Client: The target is a DUF982 domain-containing protein: MLITHGISNHRILGADELAFLCQAFDAACLVNGDPSADAEVMAKAIIVTYERGVTNEKELVEGAILSASARRVDM

The starting minibinder is: EEITAKELLEILVKIERIFAKVQPHLKSKGIRKPPEEILKLAKNAEEQVDSLISKLLEIDSEEDREKIYKAFHSFFFKRFERIVKKVLEEE

Here is the predicted structure of the unmutated complex.
């Protein structure tokens, strides 16, 4: 029997969590300048980082921006 | 009652795609469209967002559906208002 973690998965979110994550995503989009290209990467980063226990908006936004930058610099 | 992280991701990405399609149409060849045409574009974008949310959220509770809809709707209006304001302030 194999137990797998890192199934980055489909956590069920309540309305207060949605509002907070939407606000963090909005803030990341403001900093990015061209959010259409990076939207998926930034949203994933915010959601994953939040699921790891980070509840600080600025840290979520920073993680999203770093993830978008890493994607662009990917070898 | 609640949505999945996958649903959140999909909705956020698709809302940004709607904004990306609308923003260039607020100006044509660098010339800002008149206010009544901008309002029409805003209403069309709002309808697309509402349709997207309705399609993606199959929530049994009407109360939970309203709460989740309100969160996304507030996010959409806040962002869209800033986009329009930025266009109106640029030359």

Consultant: Every structure and outcome here is computed rather than measured.

Client: What happens with Ile3Ala + Ala5Tyr in the binder?

Consultant: Binder Ile3 touches target Leu18, and the two positions form backbone hydrogen bonds with target Leu13 and Arg11, respectively. Computed binding goes down sharply, and no reliable pose emerges. Lost hydrophobic contact or crowding by tyrosine could be responsible.

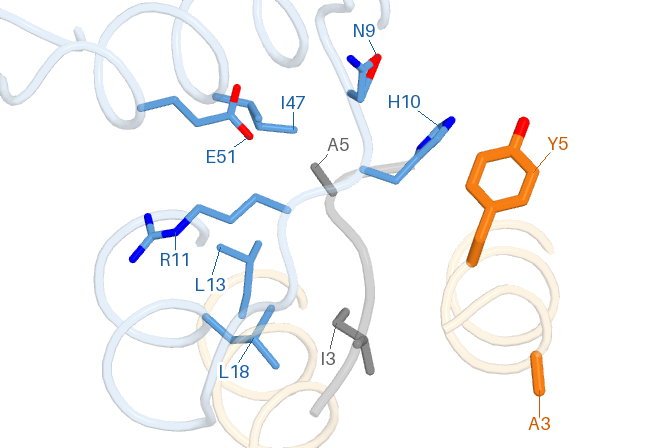
Ile3Ala + Ala5Tyr overlaid on the earlier pose near target Arg11, Leu13 and Leu18, with old side chains gray, new ones orange and target residues blue. In every panel, a dashed line is a polar contact in that particular model; the text counts only contacts that most of the models share.

Client: And Ile68Lys?

Consultant: Ile68, in the binder's third helix, rests against target Leu18. Computed binding goes down, with the placement uncertain. A charge probably suits that hydrophobic neighbor poorly.

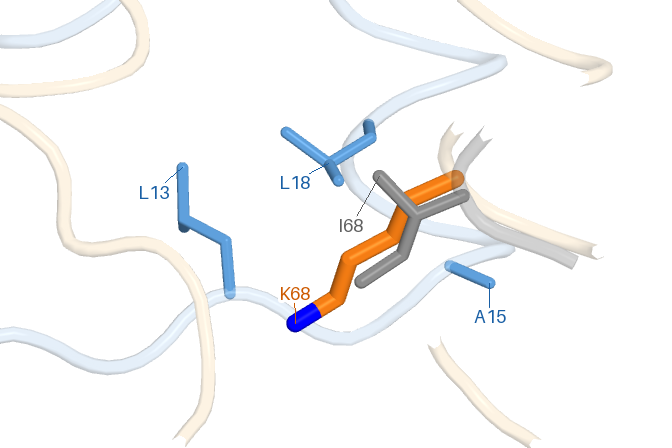
Ile68Lys near target Ala15 and Leu18.

Client: What about Ile3Phe + Glu16Ser?

Consultant: Ile3 meets target Leu13 and Leu18, while Glu16 lies against target Phe25 and Ala39. Down goes computed binding, without a dependable pose to show which substitution matters.

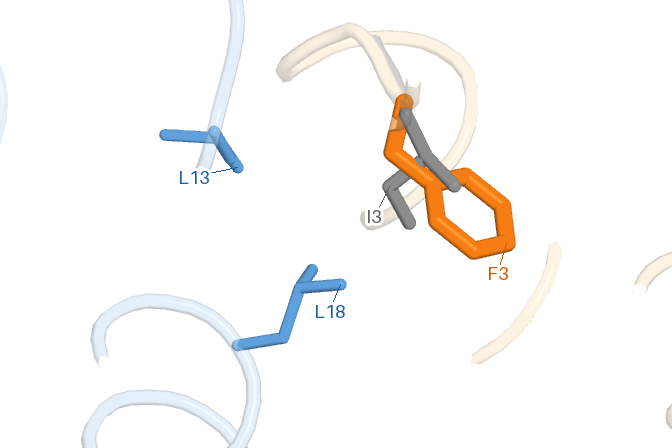
Ile3Phe near target Leu13 and Leu18.

Client: How does Leu9Phe + Gln23Glu fare?

Consultant: Leu9, in the first helix, contacts target Ala43, Lys44 and Ile47; Gln23 has no lasting partner. Computed binding goes up, making this the running best. Phe9 keeps those contacts and adds the target's Ile3, Thr4, Ile7 and Glu40, while Glu23 stays unengaged. The larger ring plausibly covers more surface, though this round cannot separate the two substitutions.

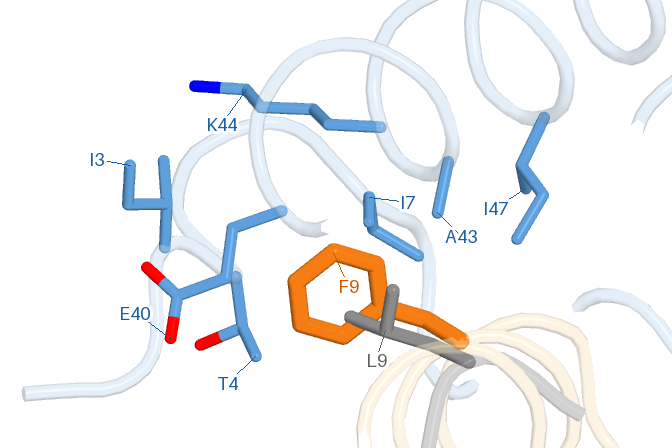
Leu9Phe near target Ile7, Ala43, Lys44 and Ile47.

Client: Then Glu2Met + Leu8Phe + Glu10Phe + Lys78Trp?

Consultant: Glu2 touches target Ile12 and Leu13, and Leu8 nestles among target Leu13, Leu18, Leu21 and Ile47. Glu10 and Lys78 graze target Leu2 and Asp26, respectively. Computed binding goes down steeply, with no trustworthy pose. A ring may overfill Leu8's site, but any of the four could contribute.

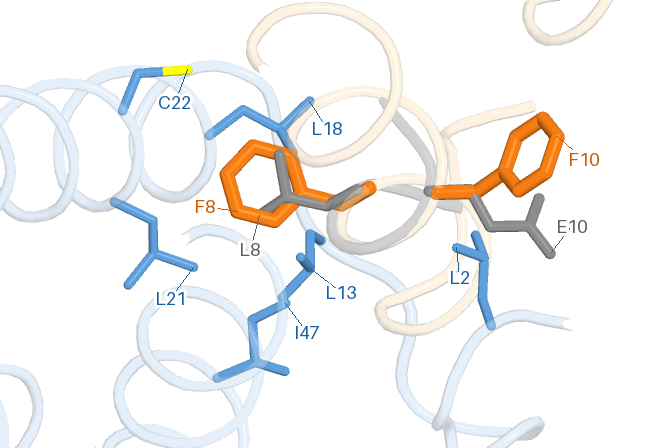
Leu8Phe + Glu10Phe near target Leu2, Leu18 and Leu21.

Client: What of Ile3Met + Phe9Leu + Glu10Lys + Ala20Arg?

Consultant: Ile3 and Phe9 hold the contacts just described, while Glu10 and Ala20 brush target Leu2 and Ser36. Computed binding goes a long way down, and the docking is unresolved. Giving up Phe9's wider reach may be part of the cost.

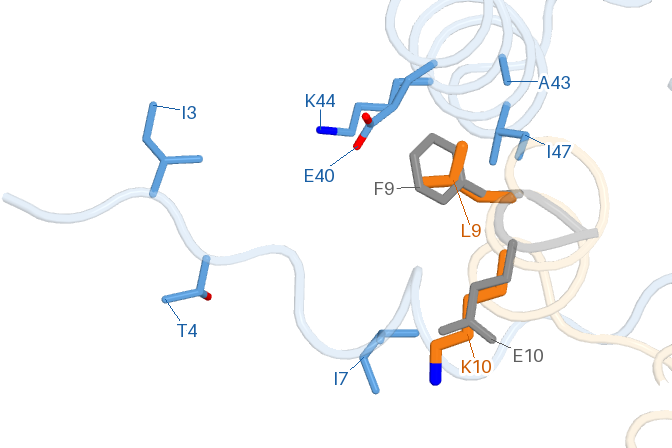
Phe9Leu + Glu10Lys near target Ile7, Ala43 and Ile47.

Client: And Ala5Leu + Ala71Thr?

Consultant: Ala5 touches and hydrogen-bonds to target Arg11; Ala71 sits against target Ala19. Computed binding goes down. Yet Leu5 adds target Leu13, Ile47 and Glu51, and Thr71 adds target Leu18. The contacts don't explain the loss, although threonine generally suits helices less well than alanine.

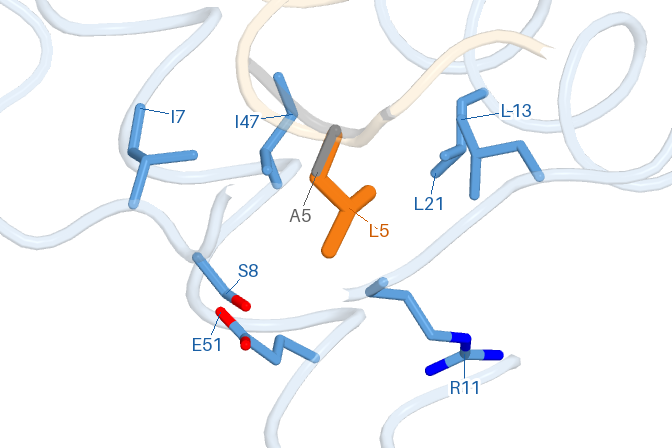
Ala5Leu near target Arg11, Leu13, Ile47 and Glu51.

Client: What does Ala20Gly + Lys27Arg do?

Consultant: Ala20 only skims target Ser36, and Lys27 is in a loop without a regular partner. Computed binding goes down heavily, leaving no credible pose. Glycine might loosen the first helix.

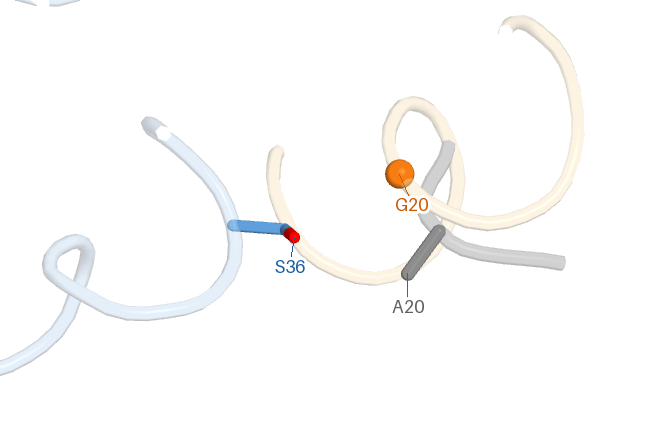
Ala20Gly near target Ser36.

Client: How about Ile68Met?

Consultant: Ile68 still leans on target Leu18. The result is computed binding far down and an uncertain placement. Since lysine also loses here, isoleucine's branched shape may matter beyond its hydrophobicity.

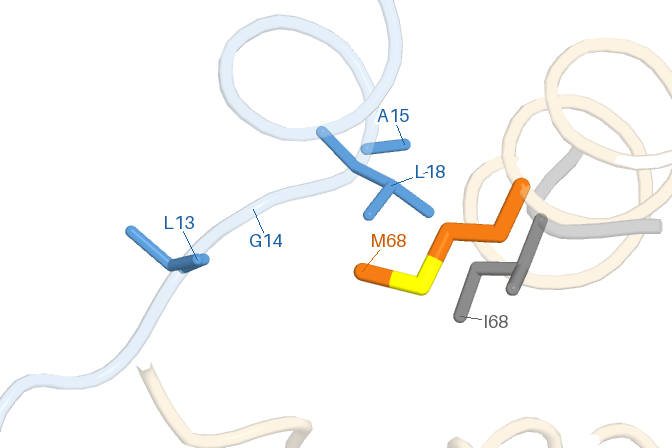
Ile68Met near target Leu13, Ala15 and Leu18.

Client: And Gly30Pro?

Consultant: Gly30 lies in a binder loop with no consistent target contact. Computed binding goes down, and no firm pose appears. The loop may need a backbone shape that proline cannot adopt.

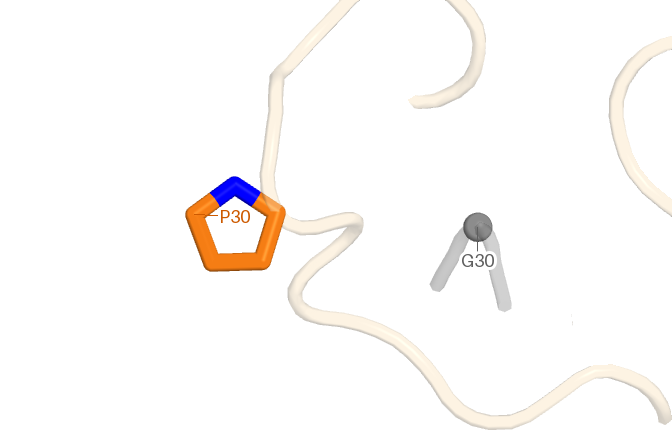
Gly30Pro overlaid on the earlier pose, with no target residue close enough to draw.

Client: What about Ala5Leu + Lys6Gln + Phe19Leu + Glu81Gly?

Consultant: Ala5 engages target Arg11 and Lys6 touches target Asn9; the other two have no stable partners. Computed binding goes up, and all four enter the running best. Leu5 now meets target Tyr50 and Glu51, Gln6 grazes target Ile47, and Phe9 gains target Leu21, Phe25 and Ile46. Binder Ile3 loses its backbone bond to target Leu13. Better hydrophobic seating of the first helix may explain the gain, but Ala5Leu also appeared in a losing pair, so it cannot take sole credit.

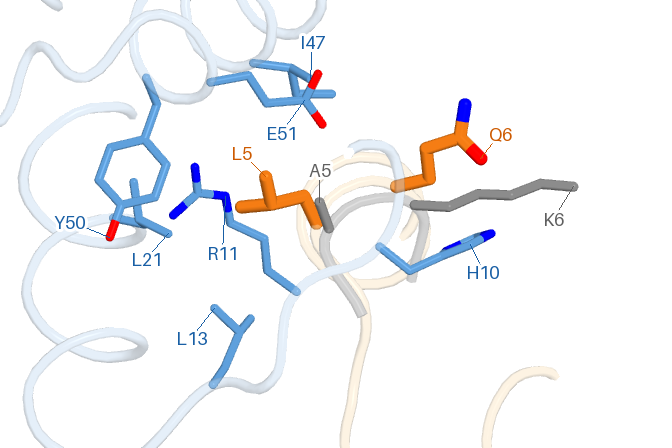
Ala5Leu + Lys6Gln near target Ile47, Tyr50 and Glu51.

Client: Then Glu1Ser?

Consultant: Glu1, at the binder's tip, has no persistent target contact. Up goes computed binding, and Ser1 joins the running best. It finds no partner either, and binder Val13 loses target Glu40, so the contacts leave the gain unexplained.

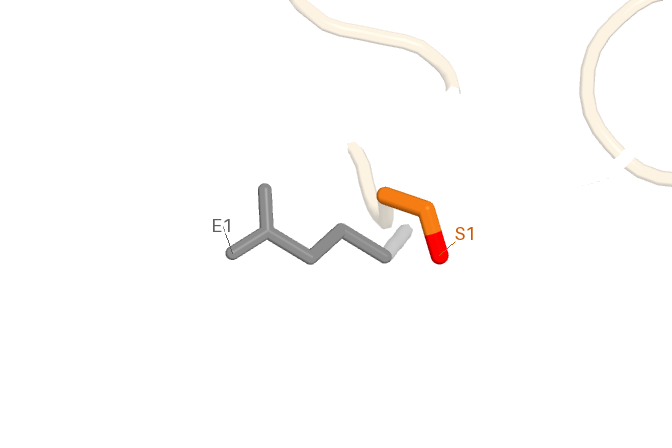
Glu1Ser, with no target residue close enough to draw.

Client: What happens with Leu12Met?

Consultant: Binder Leu12 sits against target Cys22 and Phe25. Computed binding goes down sharply. Met12 keeps Phe25 but trades Cys22 for Ala43. The pose moves, and binder Ile3's backbone bond switches from target Ile12, its partner in the running best, to Leu13. Leucine's shape probably helps set the alignment.

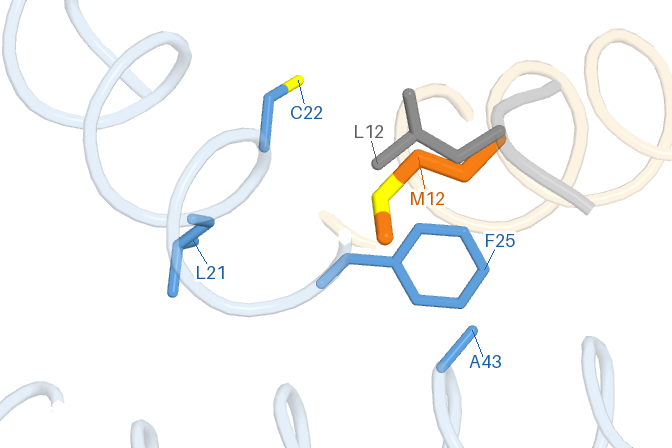
Leu12Met near target Cys22, Phe25 and Ala43.

Client: And Leu56Tyr + Phe75Met?

Consultant: Leu56, in the second helix, has no regular target contact; Phe75 lies on target Phe25 and Asp26. This sends computed binding far down. Met75 keeps both and adds target Cys22, while Tyr56 stays unengaged, but the binder shifts and Ile3 again leaves target Ile12. Losing the flat ring may unsettle the fit, or tyrosine may disturb the fold.

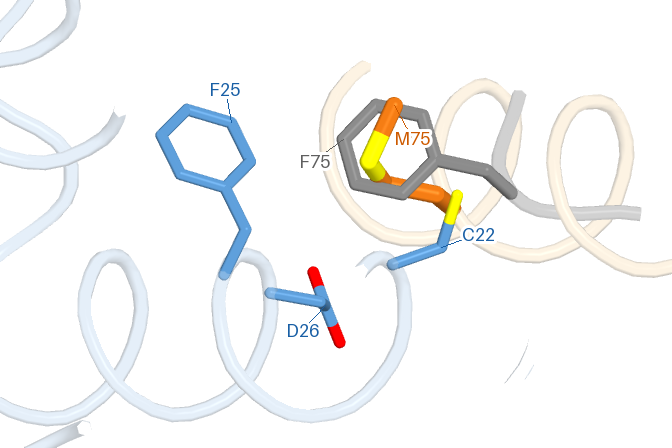
Phe75Met near target Cys22, Phe25 and Asp26.

Client: How does Val13Met + Glu16Trp + Phe75Leu + Arg79Met fare?

Consultant: Val13 touches target Ala39, Glu16 target Pro35, and Phe75 target Phe25 and Asp26. Arg79 meets target Cys29 and forms a salt bridge with Asp26. Computed binding goes down steeply. Met13 reaches target Glu40, Trp16 hydrogen-bonds to target Ser36's backbone, and Leu75 keeps its neighbors. But Met79 cannot form the salt bridge, and Ile3 loses target Ile12, losses that may outweigh the additions.

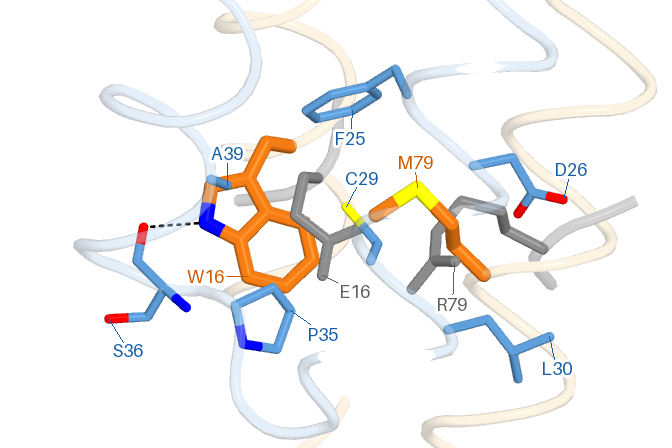
Glu16Trp + Arg79Met near target Asp26, Cys29, Pro35 and Ser36.

Client: What of Ile3Phe + Lys78Arg?

Consultant: Ile3 holds target Ile12 by backbone bonding and packing. Lys78 hydrogen-bonds to target Gln23 and pairs with Asp26. Computed binding goes a long way down. Phe3 moves to target Leu18, Arg78 keeps only the salt bridge, and the pose changes, breaking Leu5's backbone bond to target His10. Disrupted pairing along that target loop is a likely cause.

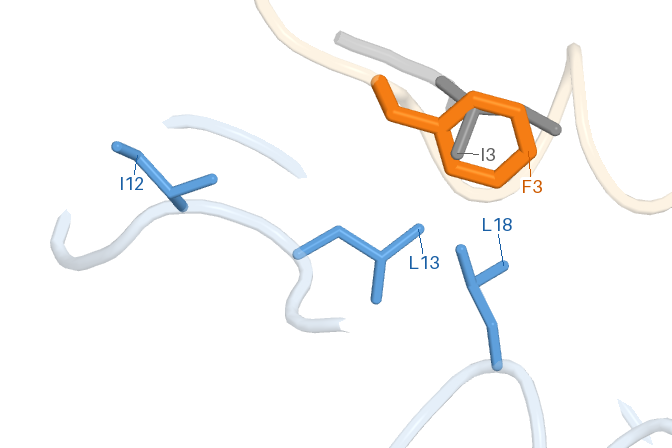
Ile3Phe near target Ile12, Leu13 and Leu18.

Client: And Thr4Met + Leu12Ile + Ile68Trp + Phe75Lys?

Consultant: Thr4 touches target Arg11, Ile68 now just brushes target Leu18, and Leu12 and Phe75 share target Phe25. Computed binding goes down heavily, with no convincing pose. Lysine beside that ring is one suspect among four.

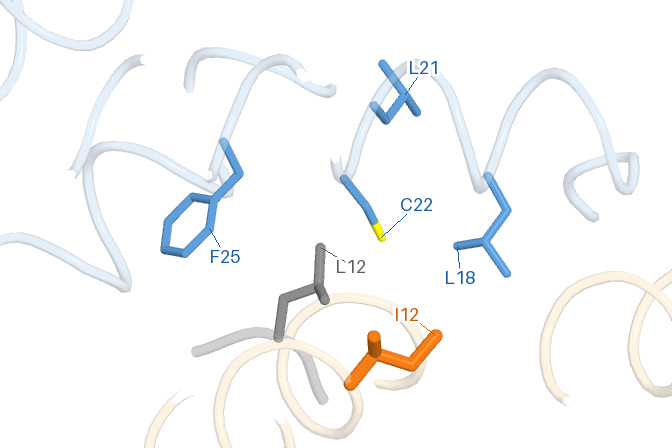
Leu12Ile near target Leu21, Cys22 and Phe25.

Client: What about Leu12Tyr + Phe75Leu?

Consultant: Both old residues contact target Phe25, with Leu12 also on Cys22 and Phe75 on Asp26. Computed binding goes down by a wide margin. Tyr12 gains a hydrogen bond to target Asp26, but Leu75 retains only glancing contacts and the binder shifts. Tyrosine's bulk may push the third helix away.

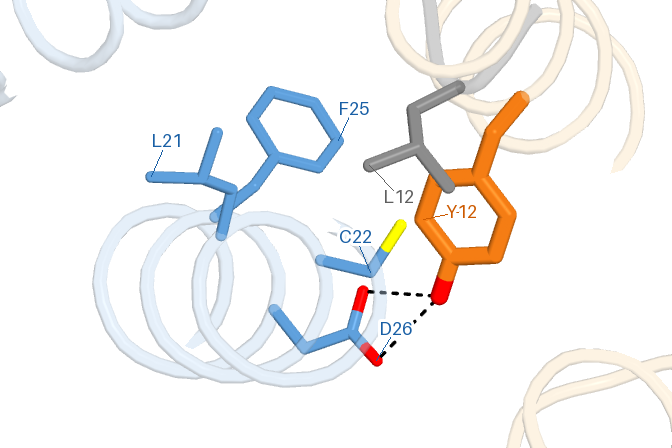
Leu12Tyr near target Cys22, Phe25 and Asp26.

Client: And Ile3Phe alone?

Consultant: Ile3 packs against target Ile12 and bonds to its backbone. Computed binding goes down sharply. Phe3 bonds to target Leu13 instead, while binder Leu5 loses target His10 and binder Leu8 loses target Ile12. The ring apparently disfavors the earlier alignment, which could account for the loss with Ile3Phe + Lys78Arg too.

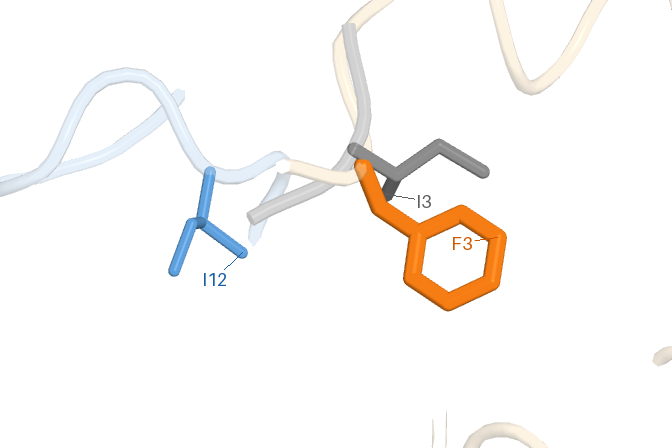
Ile3Phe near target Ile12.

Client: Which design is best overall?

Consultant: The one carrying Glu1Ser + Ala5Leu + Lys6Gln + Leu9Phe + Phe19Leu + Gln23Glu + Glu81Gly. Its computed binding is far above the start's, with a confidently predicted interface.

Its sequence is: SEITLQELFEILVKIERILAKVEPHLKSKGIRKPPEEILKLAKNAEEQVDSLISKLLEIDSEEDREKIYKAFHSFFFKRFGRIVKKVLEEE

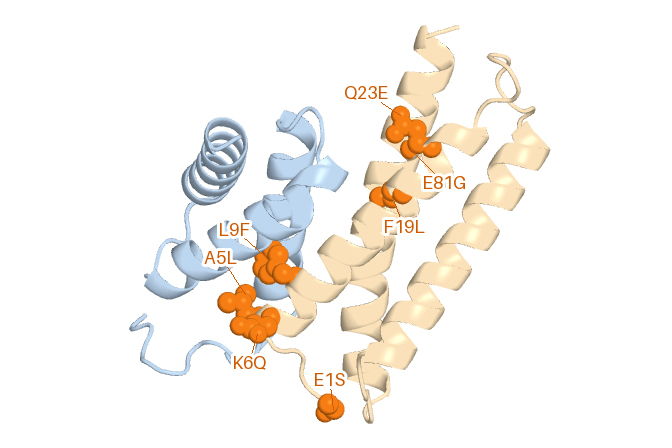
The final complex, with the target pale blue, the binder pale orange and side chains that differ from the start as orange spheres.

Client: So what does this target want?

Consultant: The predictions favor backbone pairing of binder Ile3 and Leu5 with target Ile12 and His10, followed by a hydrophobic first helix. Leu5 reaches target Ile47 and Tyr50, Leu8 meets target Leu18 and Leu21, and Phe9 spans target Leu21, Phe25, Ala43, Ile46 and Ile47, though Leu5 and Phe9 arrived alongside other substitutions. Binder Leu12 and aromatic Phe75 flank target Phe25, while positively charged Lys78, Arg79 and Arg82 surround target Asp26.

The clearest things to avoid in the binder are phenylalanine at 3, methionine at 12, lysine or methionine at 68, and proline at 30. Replacing Phe75 or Arg79 also looks unfavorable, on evidence from combined substitutions only. Extra contacts tend not to raise computed binding when they come at the cost of the final backbone pairing.